# Side-chain swaps in a minibinder against mycothiol acetyltransferase

Target, a bacterial mycothiol acetyltransferase: MQESQISPTLTFSQARPEDAEAIFALYRRAMVIGRQNGSSDWDESYPTREYLEEDLALGRLFVLRDGEMLVGAATLLETDDLDAEPLGWRDLRSCAPVRLCVAPEQQGRHLGELLMRRIMHYAKEQGYESMRLLAAVANPAANRLYTRMGFTCRGAVRLYETDFNAYELVL

Starting binder, 72 residues: MSVIERLRSLRRKAKEDPELAEEARRLMEKYGITEEKLAEFQRFERRVANHDPFGIAAAAFKQVARRIFPNA

This is the structural model for those sequences.
């Protein structure tokens, strides 16, 4: 409540090609801090500039700004053949948020949750009815995070002998 | 740096320096790494990454890499 009232200049919009350098710099800053903290597995192999450029070309990359300052980015994907897994999925048109990050110097403002909520709203406007994502069974923090965000576990899937809980949020 | 991370770095740089392509080829041969297995691992990574918005799935990548590249 107070942080959104303090920052009425927060805007969410589709990224433009001219944003590319600033967004990639954000990915690199998040990568460095995430590795130092152990909070993210991003590195030189992911996300690369190629992912960024593809997301921009397909119009699926979004940014959060505080005034002119870029403070977050996220990509919205169509889901893939995971939809065909025999899980408890609702029969809904789904999407997935990916490559979500917040500027490291902005942590503590709940901007990650805000960014997720804004991309959920956008997805609903585009006709998507749910979001689907995975969390490794062996990662309790990830599972608690998604449960706290309102996702429902629909079952588990085994990908290359690693078990993942499959989560869905109805939009 | 793991063998797979080193290999990926070499392959990226080889686009601008063909001599690094030969080093990458030697590394692949040494550890029995094929283009097919690299593609298999990339497909797995992409599938997980496309459903892992916060980038917190590292343990899964390491576990699968050990199975696809057992000598690395």
């Amino acid at each position: 409540m107070q942080e959104s009232q303090i920052s009425p200049t927060l805007t969410f919009s589709q990224a433009r090609p001219e944003d590319a350098e600033a967004i990639f710099a954000l990915y690199r800053r998040a990568m460095v801090i995430g590795r130092q903290n152990g909070s993210s597995d991003w590195d030189e192999s992911y996300p690369t500039r190629e992912y960024l450029e593809e997301d921009l070309a397909l119009g699926r990359l979004f940014v959060l700004r505080d005034g002119e300052m870029l403070v977050g980015a996220a990509t919205l994907l169509e889901t893939d053949d995971l939809d065909a897994e025999p899980l408890g999925w609702r029969d809904l048109r789904s999407c997935a948020p990916v490559r979500l990050c917040v500027a490291p110097e902005q942590q503590g403002r709940h901007l990650g949750e805000l960014l997720m909520r804004r991309i959920m709203h956008y997805a609903k406007e585009q006709g998507y009815e749910s979001m689907r994502l995975l969390a490794a069974v062996a990662n309790p923090a990830a599972n608690r995070l998604y449960t706290r965000m309102g996702f429902t576990c629909r079952g588990a899937v085994r990908l290359y002998e690693t078990d993942f809980n499959a989560y869905e949020l109805v939009l | 740096m793991s063998v797979i991370e080193r290999l990926r770095s070499l392959r990226r740089k080889a686009k601008e320096d063909p001599e690094l392509a030969e080093e990458a080829r030697r590394l692949m041969e040494k550890y029995g790494i094929t283009e097919e297995k690299l593609a298999e691992f990339q497909r797995f990574e992409r599938r997980v990454a496309n459903h892992d918005p916060f980038g917190i799935a590292a343990a899964a990548f390491k576990q699968v890499a050990r199975r696809i590249f057992p000598n690395a």

The site comprised an acidic target loop around D41–E44, strand residues including P97 and L134, and a hydrophobic patch of L159, Y160 and F164. Binder helix 3, helix 4 and their connecting loop made most of the contacts, with helix 1 beside the acidic loop. Every structure and binding outcome here came from computation rather than experiment.

## Trial 1: R12Y

The binder bearing R12Y was predicted to stick far better than the starting design, and became the current lead. In helix 1, arginine had rested against target E44; tyrosine also reached S45 and T48, perhaps through its broad ring. Binder R8 gained a salt bridge to target D43.

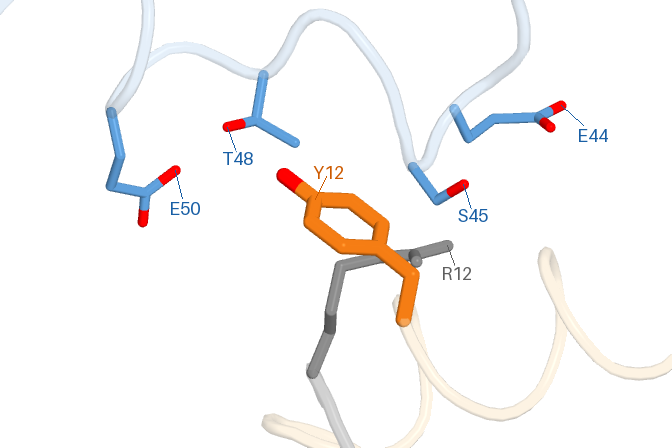
R12Y beside target E44, S45, T48 and E50, with the old side chain gray, the new one orange and target residues blue. Each close-up shows one of several predicted models, with close polar atoms joined by dashes; only those that persist from model to model count as bonds in the text.

## Trial 2: A49R

With A49R in place, the binder appeared in the model to match the current lead, which stayed. This helix 3 position kept its contact with target Y46 and added a salt bridge to D41. Losses elsewhere, including binder Y12's contact with target S45, may have offset the gain.

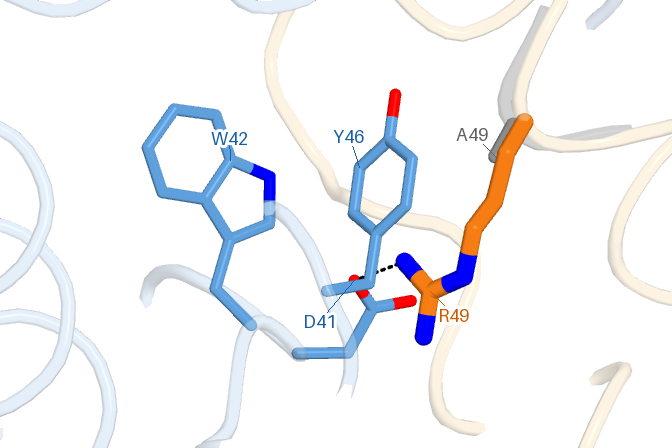
A49R with target D41, W42 and Y46.

## Trial 3: I56G

Predicted affinity increased following I56G, which was carried forward. This loop position gave up contact with target A142 but kept its backbone hydrogen bond to N139. Binder N50 and H51 gained hydrogen bonds to target R99 and D81, respectively, suggesting that glycine let the neighbouring segment settle better.

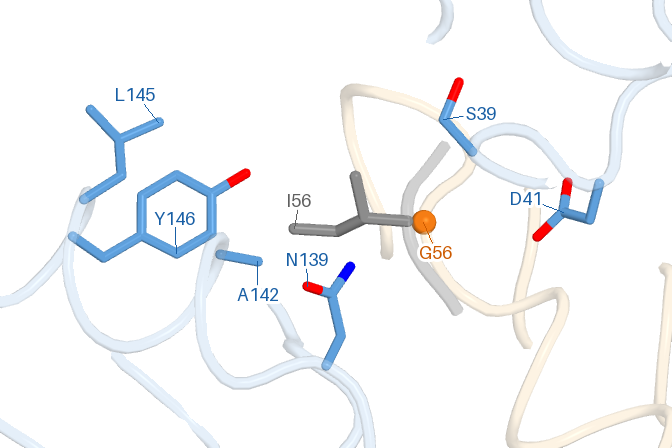
I56G with target S39, D41, N139, A142, L145 and Y146.

## Trial 4: E40R

The E40R binder was predicted to hold far more weakly than the current lead. The helix 3 glutamate had lain against target Y160 and hydrogen-bonded to it, whereas arginine found no stable partner. Losing that anchor probably contributed.

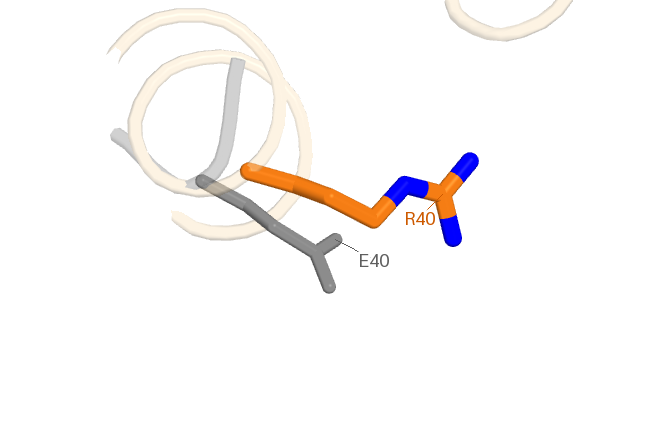
E40R, with the old binder laid onto the new pose and no target residue near enough to draw.

## Trial 5: A57G

With A57G in place, the modelled binder fell far short of the current lead. The loop alanine's backbone hydrogen bond to target D41 disappeared, and glycine only grazed F164. A third consecutive glycine may have left the loop too flexible.

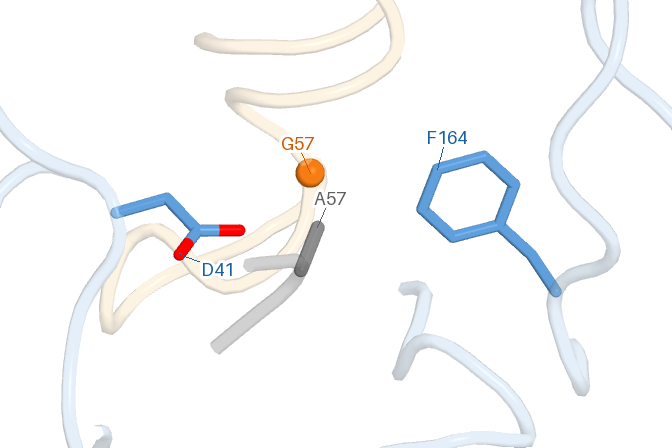
A57G with target D41 and F164.

## Trial 6: E40I, R46Y and H51V

Predicted affinity dropped sharply following E40I, R46Y and H51V, all in helix 3. No reliable binding arrangement emerged. The original side chains had hydrogen-bonded to the target: E40 to Y160, R46 to S45, and H51 to D80 and D81. Isoleucine and valine cannot form such bonds, but no single swap could be blamed.

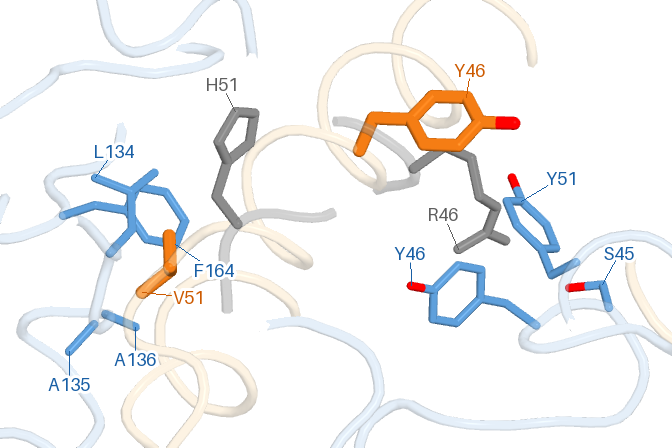
R46Y and H51V laid onto the earlier pose, near target S45, Y46, Y51, L134 and F164.

## Trial 7: P53R

The binder bearing P53R was expected to stick far worse than the current lead, and its placement was uncertain. The loop proline had nestled against target P97, L133 and Y146, with backbone hydrogen bonds to R99 and L100. A long, charged side chain probably suited neither this largely hydrophobic pocket nor the loop's shape.

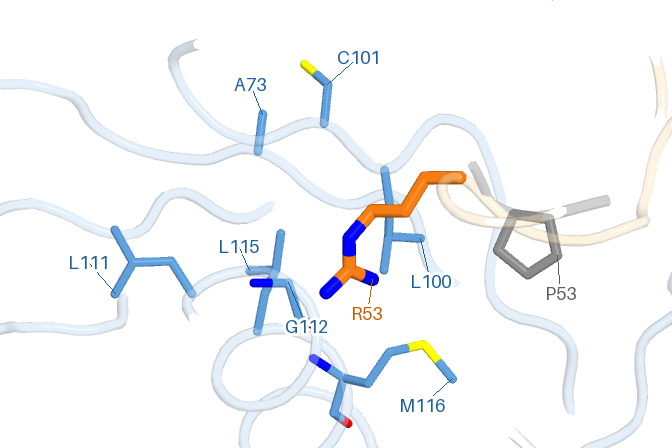
P53R laid onto the earlier pose, near target L100, C101, G112, L115 and M116.

## Trial 8: S9A, E40D and A60G

With S9A, E40D and A60G in place, predicted binding was far poorer than the current lead's, with no dependable pose. Alanine removed the helix 1 hydroxyl that bonded to target E44, aspartate shortened the side chain reaching Y160, and glycine removed a helix 4 methyl near A136, A138 and F164. Their effects could not be separated.

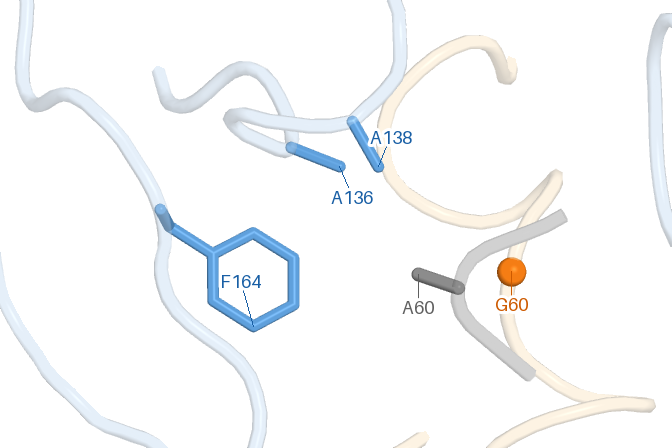
A60G with target A136, A138 and F164.

## Trial 9: R46E

Predicted affinity was roughly maintained following R46E, and the current lead stayed. Arginine had hydrogen-bonded to target S45 and touched Y46; glutamate instead touched and hydrogen-bonded to target Y51. This helix 3 position apparently accepted either charge by changing partners.

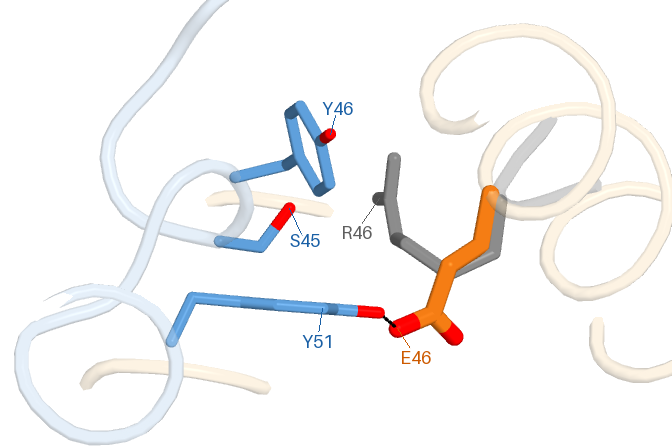
R46E with target S45, Y46 and Y51.

## Trial 10: V48Y, G55K and A58R

The binder bearing V48Y, G55K and A58R was predicted to attach far less well than the current lead, and could not be placed reliably. Binder V48 had touched target F164, while the G55 backbone and A58 had met D41. All the replacements were larger, so crowding may have outweighed any attraction to the acidic loop.

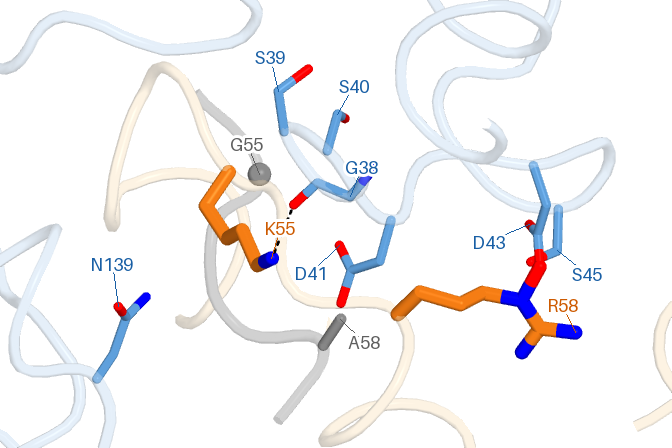
G55K and A58R near target G38, S39, S40, D41, D43, S45 and N139.

## Trial 11: A60L

With A60L in place, the modelled binder greatly underperformed the current lead and lacked a credible pose. Alanine in helix 4 had only brushed target A136, A138 and F164. Leucine's branched shape may have fitted that gap poorly, although the contacts did not establish why.

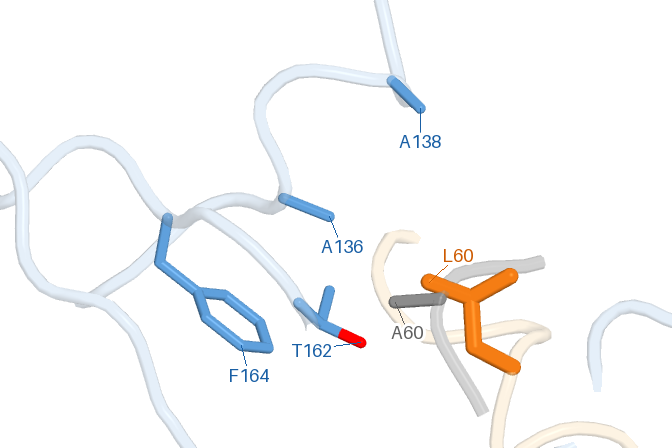
A60L with target A136, A138, T162 and F164.

## Trial 12: E40R, H51G and G56I

Predicted affinity fell steeply following E40R, H51G and G56I, and the binder shifted position. Residue 40 kept only a backbone hydrogen bond to target Y160. Residue 51 lost target D80, D81, L82 and L134, pairing its backbone with L100 instead, while I56 exchanged the N139 bond for contact with A141 and A142. Arginine 40 and isoleucine 56 had each been disfavoured in earlier single comparisons, leaving H51G's share unknown.

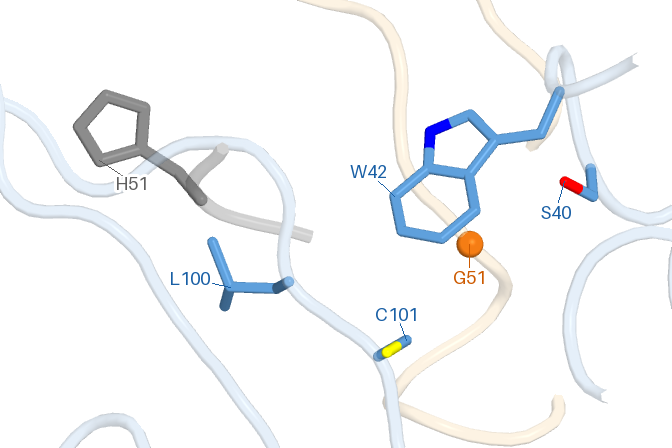
H51G, with the old binder laid onto the new pose, near target S40, W42, L100 and C101.

## Trial 13: S9Y, V48M and H51N

The binder bearing S9Y, V48M and H51N was predicted to stick far worse than the current lead, with no trustworthy placement. Larger residues replaced the serine bonded to target E44 and the valine against F164. Asparagine remained polar but lacked the histidine ring that had lain against target L82 and L134. Any of these could have mattered.

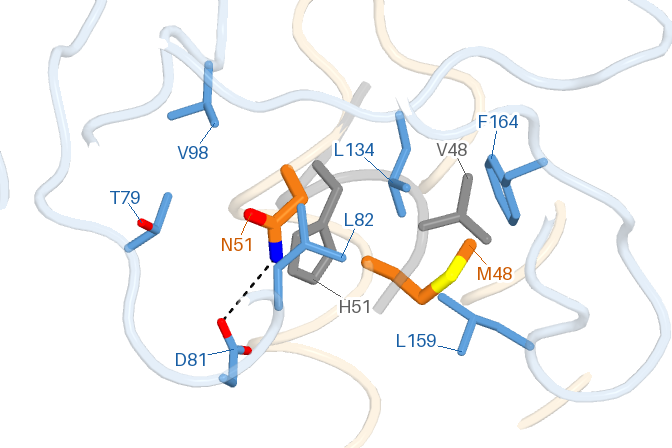
H51N and V48M with target T79, D81, L82, V98, L134, L159 and F164.

## Trial 14: R8E

With R8E in place, the modelled binder was about level with the current lead, which was retained. A salt bridge from helix 1 to target D43 became a pairing of like charges, suggesting that this bridge contributed little.

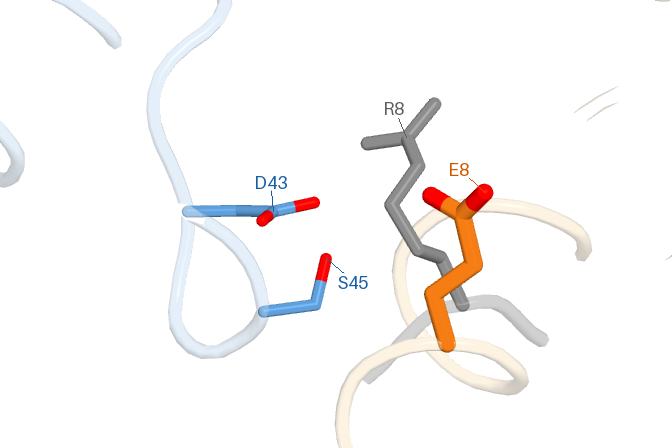
R8E with target D43 and S45.

## Trial 15: N50D

Predicted affinity decreased greatly following N50D in helix 3. Asparagine had hydrogen-bonded to target Y46 and R99; aspartate formed a salt bridge with R99 and touched L77, but lost Y46. Binder Y12 also lost its target contacts. The new bridge apparently could not repay those losses or the cost of shielding a charge from water.

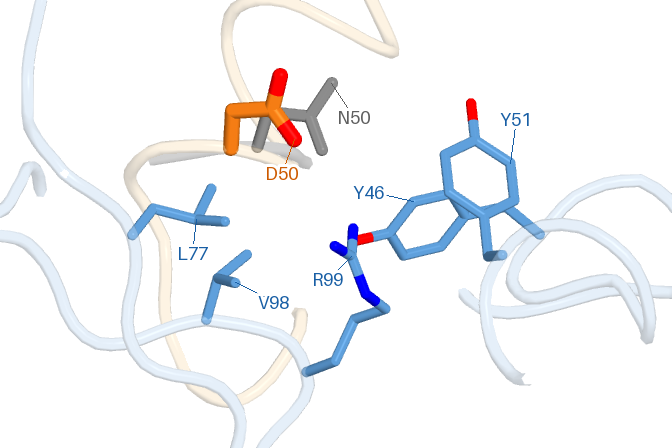
N50D with target Y46, Y51, L77, V98 and R99.

## Trial 16: F61D

The F61D binder was expected to hold far more weakly than the current lead, and its position was unresolved. The helix 4 phenylalanine had rested against target D41. Aspartate removed that ring and probably brought repulsion from the acidic loop.

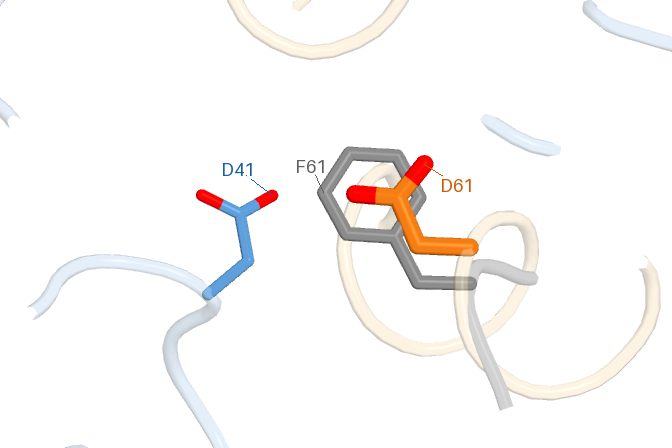
F61D laid onto the earlier pose, beside target D41.

## Trial 17: Y12R, A49R and A60E

With Y12R, A49R and A60E in place, the binder was predicted to outbind the current lead, and all were kept. The restored R12 only skimmed target E44. Binder R49 retained target Y46, adding salt bridges to D41 and D43 and a hydrogen bond to the D41 backbone. Binder E60 lay against target A136, T162 and F164, more fully than alanine had, so size alone could not explain leucine's result.

No swap could take sole credit: A49R had been neutral in an earlier background, Y12R reversed an earlier gain, and A60E was never tried alone.

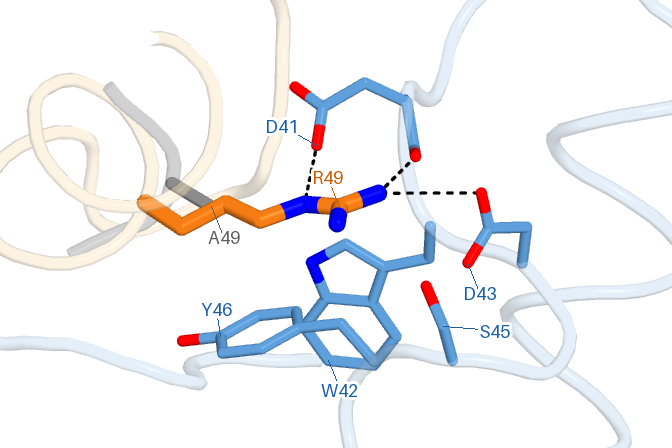
A49R with target D41, W42, D43, S45 and Y46.

## The final design

The best design overall came from trial 17: MSVIERLRSLRRKAKEDPELAEEARRLMEKYGITEEKLAEFQRFERRVRNHDPFGGAAAEFKQVARRIFPNA

It differed from the start by A49R, I56G and A60E. Its modelled interface was confident, and its predicted binding was far better than the starting binder's.

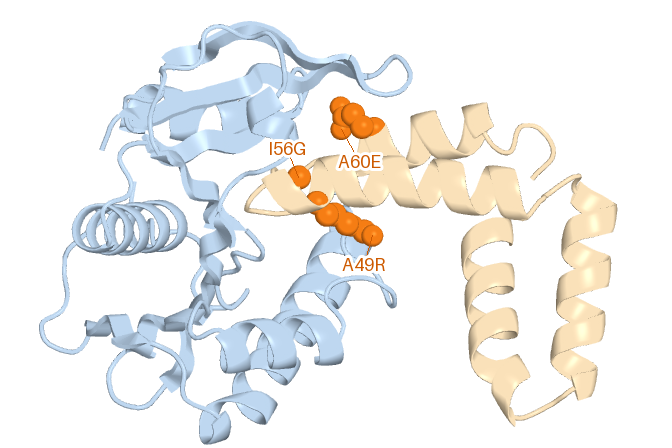
The final complex, target pale blue and binder pale orange, with side chains differing from the start as orange spheres.

## What the target wants from a binder

The predictions favoured a compact central loop, with binder P53 and F54 against hydrophobic target residues and G55, G56 and A57 making backbone bonds to target D41 and N139. Glycine was preferred to isoleucine at 56, but alanine to glycine at 57.

In the helices, they favoured binder E40 against target Y160, neutral N50 rather than aspartate, and aromatic F61 against target D41. Binder F44 and V48 covered the hydrophobic patch, R47 bridged target D81 and E85, and H51 joined D81 and L134, although none was tested singly. R49 and E60 were favoured together alongside R12, whereas tyrosine had been preferred at 12 in the starting background. Positions 8 and 46 tolerated either charge.

The predictions argued against arginine at 40 or 53, leucine at 60, aspartate at 61, and enlarging 48, 55 and 58 together. Across these trials, a salt bridge alone was a poor guide to predicted affinity, and preserving close fit and existing hydrogen bonds appeared to matter more.